# Designing a minibinder against a putative sensory transduction regulator

The target was a putative sensory transduction regulator from *Haloactinopolyspora alba*.

Target sequence: MDADYTVEGGDVYGRWEQGIFQFSDLGERDAEPVLQVHGTWELVLPEDAYPQAALFCNEWNAVNAWPKAYAQIEEVEHVVGIFGETTVDLTAAPTAEQVELVVSQGIGTALLLFDAAAEAFPDARAIE

Starting binder sequence: SKIYTLEELKSFRRIFEVLREIYKRILERFPLSEEDRKKLKKLIDDLEDRIKRVKEAIENGDFESISEEIREFEKHLVKSMKGLSFGSKYYFHH

This is the structural model for those sequences.
């Protein structure tokens, strides 16, 4: 099996080099079609780096339109993750071109965020 | 004219498979016009054909032709992946 994606509960998960992406419909079917592209950075920081990670994400959000960046402490492993997400309300019946753009921009801008995170935190580590 | 490695081709194949699945879910769940449904179905079909060609290229060891096709896909992707920055124009004047 060469596929490196899964479908669980109607969500699609895919792995990129810099992170894992989840694609979700957050709204009710046909009533509130809200698409979310959620990226999780492949690396983590020590728990005590949370203030620096949060500041990095805040500065990203102040300068960039996409994605929404945030940091979060993972309580079991005591690490800090960085995430990028794009959430778009498509109720007004998007064109196929707009759909393609939302998906590609959601992925692409999160990858730019993760590249910036790697530069800002050169000591970030993979979870063992 | 980059020729991708085996591992890069496998990675692109996985990306195409993910995109195919995403578009299938959107087709099922979102209120698209009939015209846009046809376009999205065509995008799905094109992705399936590309996945087949990448698999064949990996099996046959013919990386040159498929690398050209993928470079064209990347050009499209780069145009889509540009962010929108509004910098510091709203924050400081010192």
């Amino acid at each position: 099996m060469d596929a490196d994606y899964t479908v669980e509960g109607g969500d699609v998960y895919g792995r990129w080099e810099q992170g894992i992406f989840q694609f979700s419909d957050l709204g009710e079917r046909d009533a509130e079609p809200v698409l979310q592209v959620h990226g999780t950075w492949e690396l983590v920081l020590p728990e005590d780096a949370y203030p620096q990670a949060a500041l990095f994400c805040n500065e990203w959000n102040a300068v960039n339109a996409w994605p929404k960046a945030y940091a979060q402490i993972e309580e079991v492993e005591h690490v800090v993750g960085i995430f990028g997400e794009t959430t778009v309300d498509l109720t007004a019946a998007p064109t196929a071109e707009q759909v393609e753009l939302v998906v590609s921009q959601g992925i692409g801008t999160a990858l730019l965020l993760f590249d910036a995170a790697a530069e800002a935190f050169p000591d970030a580590r993979a979870i063992e | 004219s980059k020729i991708y490695t085996l591992e890069e081709l496998k990675s692109f194949r996985r990306i195409f498979e993910v995109l195919r699945e995403i578009y299938k879910r959107i087709l099922e769940r979102f209120p698209l016009s009939e015209e846009d449904r046809k376009k999205l179905k065509k995008l799905i079909d094109d992705l399936e054909d590309r996945i087949k060609r990448v698999k064949e290229a990996i099996e046959n060891g013919d990386f040159e032709s498929i690398s050209e096709e993928i470079r064209e896909f990347e050009k499209h992707l780069v145009k889509s992946m540009k962010g929108l920055s509004f910098g510091s124009k709203y924050y400081f004047h010192h």

All structures and binding outcomes here were predicted by computation, and none was measured in an assay.

## 1. Positions 14 and 23

With proline in place of Arg14 and phenylalanine in place of Tyr23, the binder came out behind the starting design, which remained the baseline. Phe23 kept the tyrosine's contacts with target Val99, Glu100 and Val103. Pro14 gave up a salt bridge to target Asp4 and, lacking a backbone NH, may have disturbed the first helix.

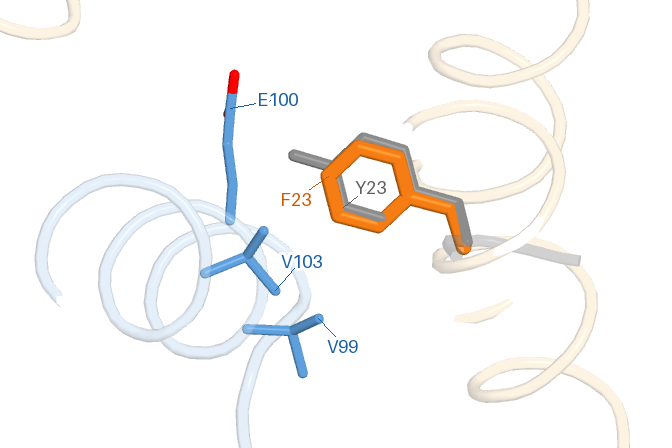
Phenylalanine in place of Tyr23 beside target Val99, Glu100 and Val103, with the old side chain gray, the new one orange and target residues blue. Here and below, any dashes link polar atoms that lie close in one sampled model; the text counts only contacts that most of the models share.

## 2. Positions 30 and 81

Tyrosine in place of Phe30, together with arginine in place of Met81, underperformed in silico. In the binder's loop, Tyr30 lost target Val34 but stayed against Pro33, Leu35 and Leu90. Arg81, in the third helix, reached target Leu111 and Leu112. Both replacements brought polar groups to nonpolar surfaces, a possible cost.

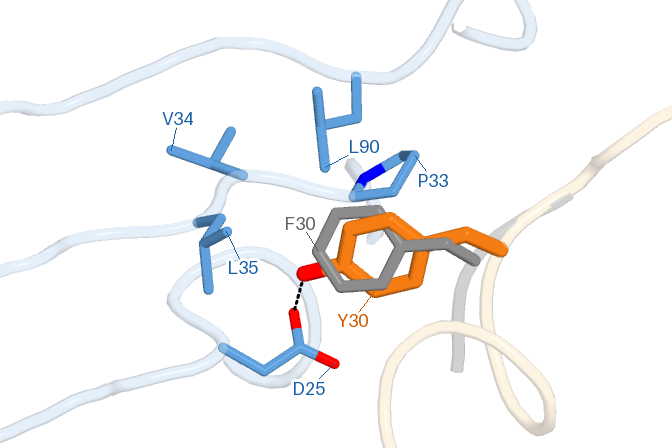
Tyrosine in place of Phe30, with target Asp25, Pro33, Val34, Leu35 and Leu90.

## 3. Positions 28 and 40

A candidate with aspartate in place of Glu28 and phenylalanine in place of Leu40 was expected to be a weaker binder. Neither side chain at position 28 had a lasting target contact. Phe40, in the second helix, settled against target Ala96 and Val99, perhaps crowding binder Tyr23, which lost Val99. Hydrogen bonds to target Val63 also disappeared.

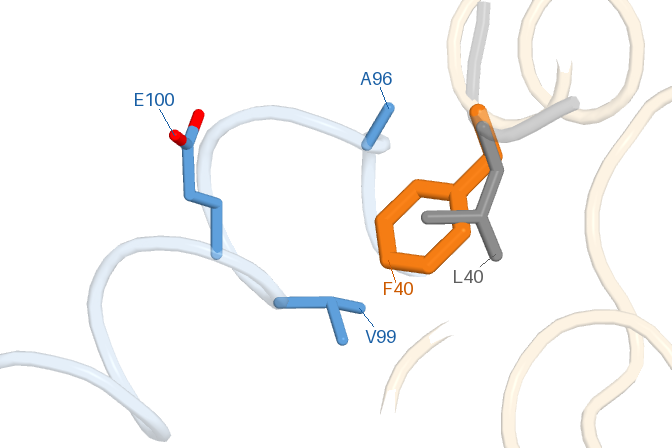
Phenylalanine in place of Leu40, with target Ala96, Val99 and Glu100.

## 4. Positions 17 and 84

Aspartate in place of Glu17 and valine in place of Leu84 left the prediction essentially unchanged. The shorter Asp17 kept target Tyr5 but lost Ala3. Val84 gave up a backbone hydrogen bond to target Ala65 while still touching Trp66, suggesting that the bond was dispensable.

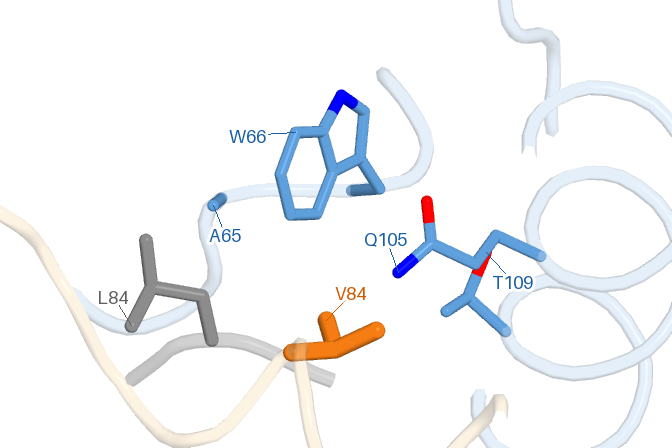
Valine in place of Leu84, with target Ala65, Trp66, Gln105 and Thr109.

## 5. Positions 22 and 83

Glutamine in place of Ile22 and arginine in place of Gly83 came out behind in the prediction. Gln22 lost target Val103 and set a polar amide against Val12 and Phe23, probably a poor match. Arg83 only grazed the target, and the binder shifted position.

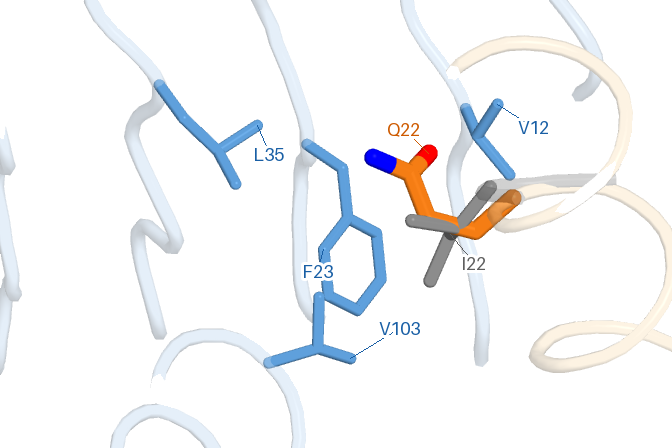
Glutamine in place of Ile22, with target Val12, Phe23, Leu35 and Val103.

## 6. Positions 83 and 86

With glutamine in place of Gly83 and valine in place of Phe86, the candidate was level with the baseline in silico. Gln83 gained hydrogen bonds to the backbone of target Ala65 and Trp66, while binder Ser85 lost its bond to target Val63. Val86 preserved the phenylalanine's contacts, so a ring seemed unnecessary there.

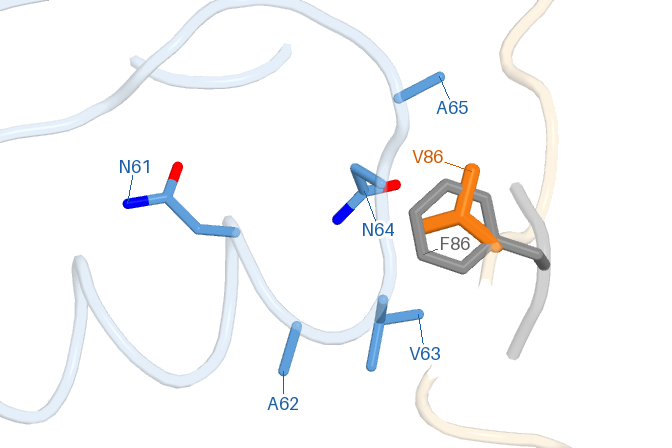
Valine in place of Phe86, with target Val63, Asn64 and Ala65.

## 7. Positions 13 and 14

Alanine in place of Arg13 and glutamate in place of Arg14 made little difference to predicted binding. Arg13 had only brushed target Asp2. Glu14 turned the salt bridge with target Asp4 into a meeting of like charges, so that bridge apparently contributed little.

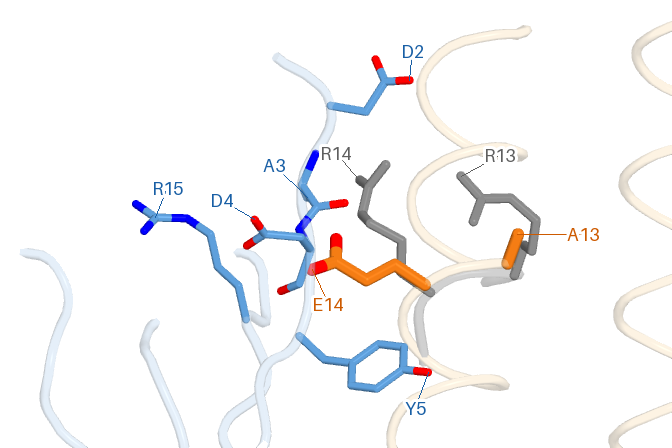
Alanine in place of Arg13 and glutamate in place of Arg14, near target Asp2, Ala3 and Asp4.

## 8. Positions 17 and 32

Lysine in place of Glu17, with phenylalanine in place of Leu32, outperformed the baseline in silico and succeeded it. Lys17 exchanged packing against target Ala3 and Tyr5 for a salt bridge with Asp4. The larger Phe32 kept target Pro94 and reached Val99. Better charge matching or fuller nonpolar packing could explain the gain, which came despite lost hydrogen bonds to target Val63.

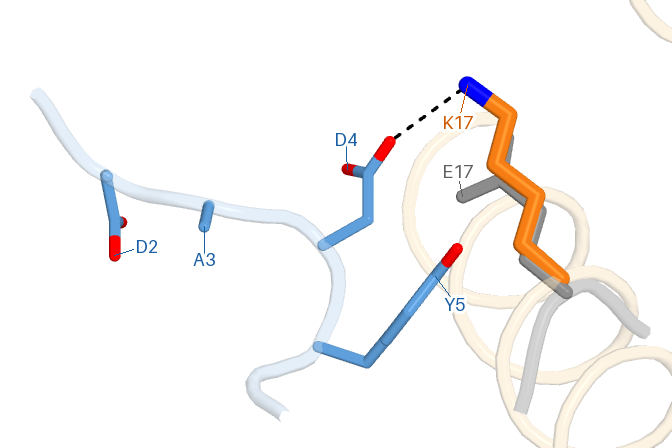
Lysine in place of Glu17, with target Asp2, Ala3, Asp4 and Tyr5.

## 9. Positions 15 and 39

Tryptophan in place of Ile15 and asparagine in place of Lys39 gave what was expected to be a much weaker binder. Trp15 extended beyond target Trp16 to Ile107 and Leu111, while the short, neutral Asn39 lost the salt bridge with target Glu97. The lost charge pairing, the added bulk or both may have been responsible.

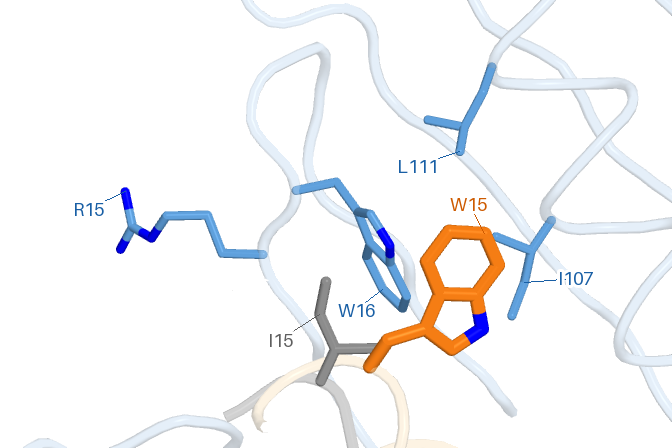
Tryptophan in place of Ile15, with target Arg15, Trp16, Ile107 and Leu111.

## 10. Positions 29 and 81

The prediction hardly moved with isoleucine in place of Arg29 and asparagine in place of Met81. Ile29 still touched target Asp25, without the salt bridge. Asn81 kept target Gly108 and traded Leu112 for Thr109. Neither original side chain appeared essential.

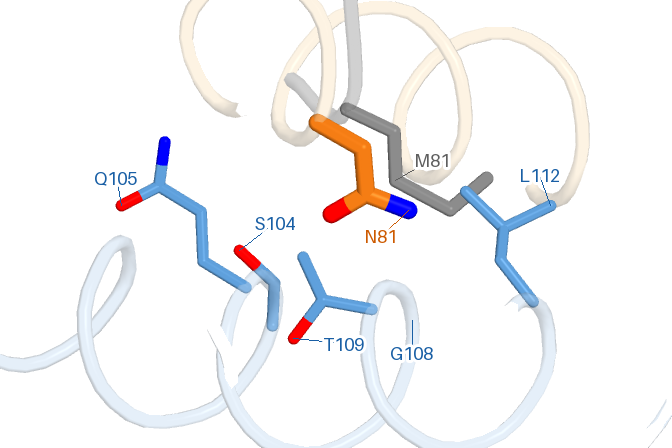
Asparagine in place of Met81, with target Gly108, Thr109 and Leu112.

## 11. Positions 32 and 43

A candidate carrying valine in place of Phe32 and histidine in place of Leu43 fell far behind in the prediction. The small Val32 no longer reached target Pro94 or Val99, and His43 moved from target Glu100 to Ala96. The binder shifted, with Ile15 and Val18 leaving target Trp16. The replaced nonpolar side chains may have helped to seat the whole binder.

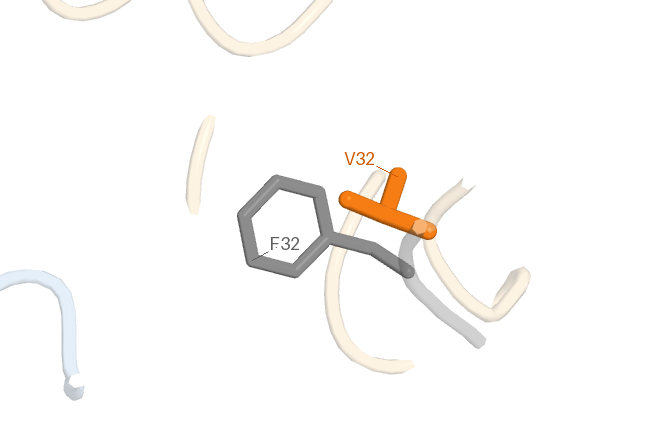
Valine in place of Phe32, with the old binder laid onto the new pose and no target residue near enough to draw.

## 12. Positions 15 and 18

With glutamate in place of Ile15 and threonine in place of Val18, the candidate was expected to be a stronger binder and became the baseline. Both old side chains had packed against target Trp16, and both new ones still did. Glu15 added a hydrogen bond to Trp16, and Thr18, a polar residue shaped like valine, added one to the backbone of target Asp4. Polar groups probably suited this surface because they found partners.

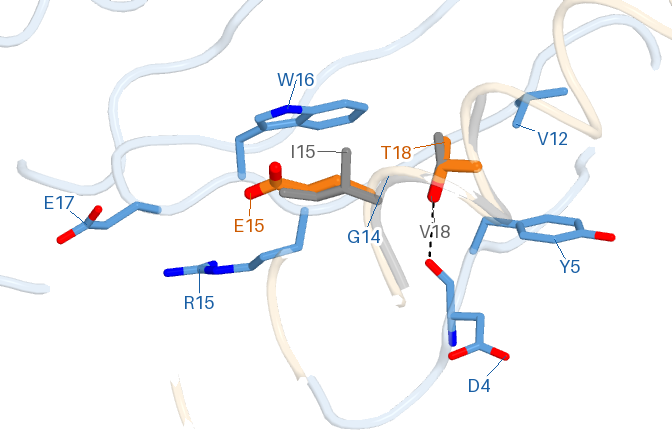
Glutamate in place of Ile15 and threonine in place of Val18, with target Asp4, Tyr5, Gly14 and Trp16.

## 13. Positions 84 and 86

Phenylalanine in place of Leu84 and threonine in place of Phe86 performed about like the baseline in silico. Phe84 matched the leucine's contacts with target Trp66 and Gln105. Thr86 lost target Ala65 and only skimmed its neighbors, again suggesting a tolerant region.

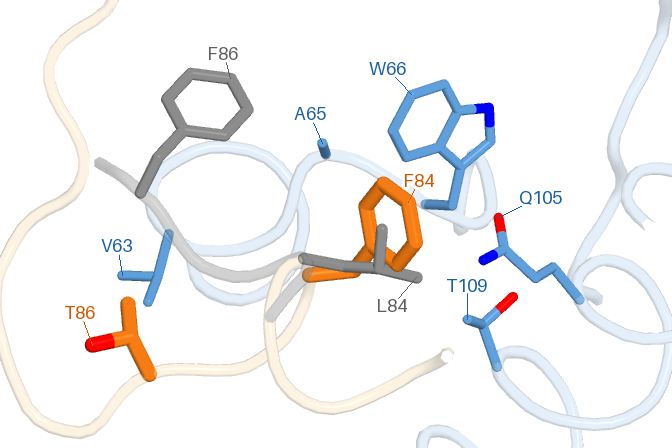
Phenylalanine in place of Leu84 and threonine in place of Phe86, with target Val63, Ala65, Trp66 and Gln105.

## 14. Positions 40 and 84

Lysine in place of Leu40, combined with phenylalanine in place of Leu84, underperformed badly in silico. Phe84 kept target Trp66 but lost Gln105. Since it had been tolerated in the previous candidate, Lys40 was the likelier cause. It still touched target Ala96, but brought a charge to a nonpolar contact.

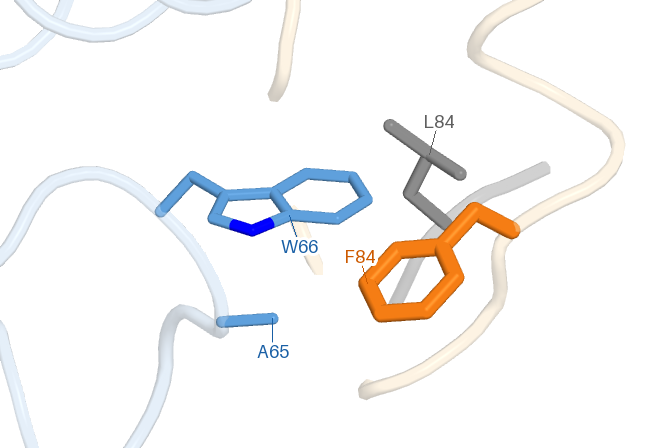
Phenylalanine in place of Leu84 near target Ala65 and Trp66, with the old binder laid onto the new pose.

## 15. Positions 22 and 80

Valine in place of both Ile22 and Ser80 came out ahead in the prediction, and this candidate became the baseline. Val22 kept target Val12 and Phe23, and its smaller size may have let binder Thr18 and Glu21 reach target Gly14 and Val12, respectively. Where Ser80 had merely grazed target Gln105, Val80 made a nonpolar contact with Leu101. Either replacement could have supplied the gain.

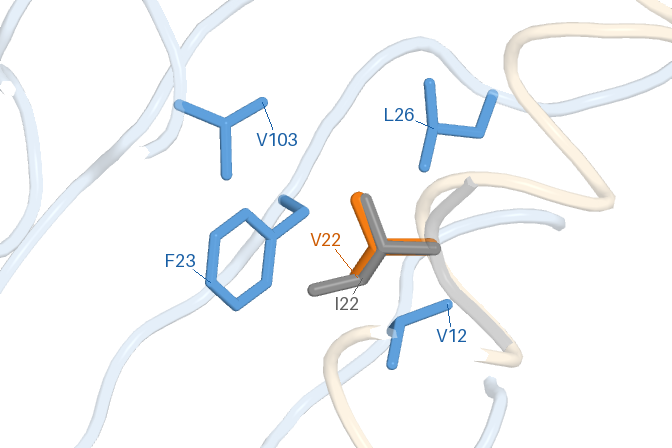
Valine in place of Ile22, with target Val12, Phe23, Leu26 and Val103.

## 16. Positions 31 and 36

With leucine in place of Pro31 and tyrosine in place of Asp36, the candidate was expected to be a far weaker binder. Leu31 made no lasting target contact and removed the proline's restraint on the loop. Tyr36 ended a like-charge encounter with target Glu97 but lost the hydrogen bond to the backbone of Ala96. That bond, the loop's shape or both probably mattered more than the repulsion.

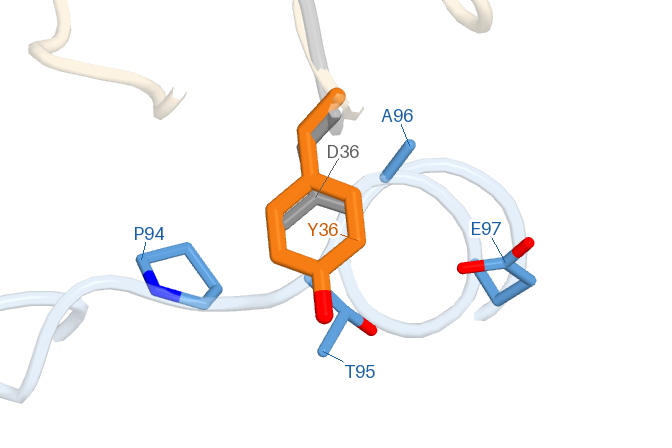
Tyrosine in place of Asp36, with target Pro94, Thr95, Ala96 and Glu97.

## 17. Positions 11 and 23

Glutamine in place of Ser11 and phenylalanine in place of Tyr23 came out even in the prediction, so the baseline stood. Gln11 gained a hydrogen bond to the backbone of target Arg15. Phe23 lost target Val99, which binder Leu40 picked up. This tolerance pointed toward proline as the first candidate's problem, without proving it.

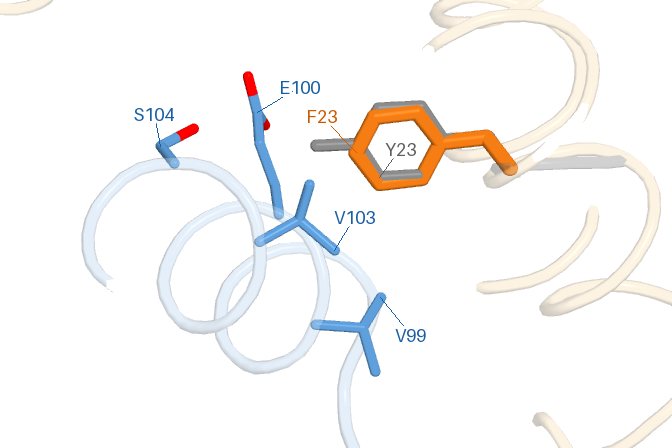
Phenylalanine in place of Tyr23, with target Val99, Glu100, Val103 and Ser104.

## What the predictions favored

Candidate 15 was the best overall, carrying Glu15, Lys17, Thr18, Val22, Phe32 and Val80. It came out far ahead of the starting design, with a confidently predicted interface.

Final binder sequence: SKIYTLEELKSFRREFKTLREVYKRILERFPFSEEDRKKLKKLIDDLEDRIKRVKEAIENGDFESISEEIREFEKHLVKVMKGLSFGSKYYFHH

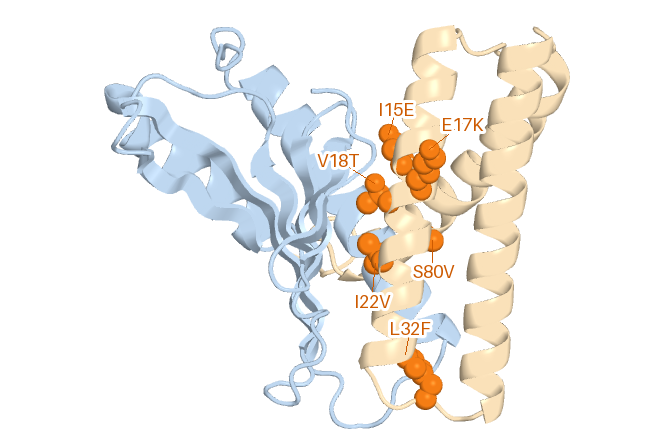
The final complex, with the target pale blue, the binder pale orange and side chains that differ from the start as orange spheres.

Because replacements came in pairs, individual preferences remained inferences. Near target Asp4, Tyr5 and Trp16, the predictions favored polar side chains with partners: binder Glu15, Lys17 and Thr18.

Elsewhere they favored fitted nonpolar packing: a compact residue at binder position 22 against target Val12 and Phe23, aromatic rings at 23, 30 and 32 against the surface including target Leu35, Pro94, Val99 and Val103, leucines at 40 and 43, and valine at 80 against target Leu101. Binder Asp36 and Lys39 seemed worth keeping for their bonds to target Ala96 and Glu97, while positions 29, 84 and 86 tolerated change.

The predictions argued against proline at binder position 14, bulk at 15 or 36, a polar residue at 22, a small one at 32, and charge or a ring at 40. Extra contacts alone did not ensure stronger predicted binding.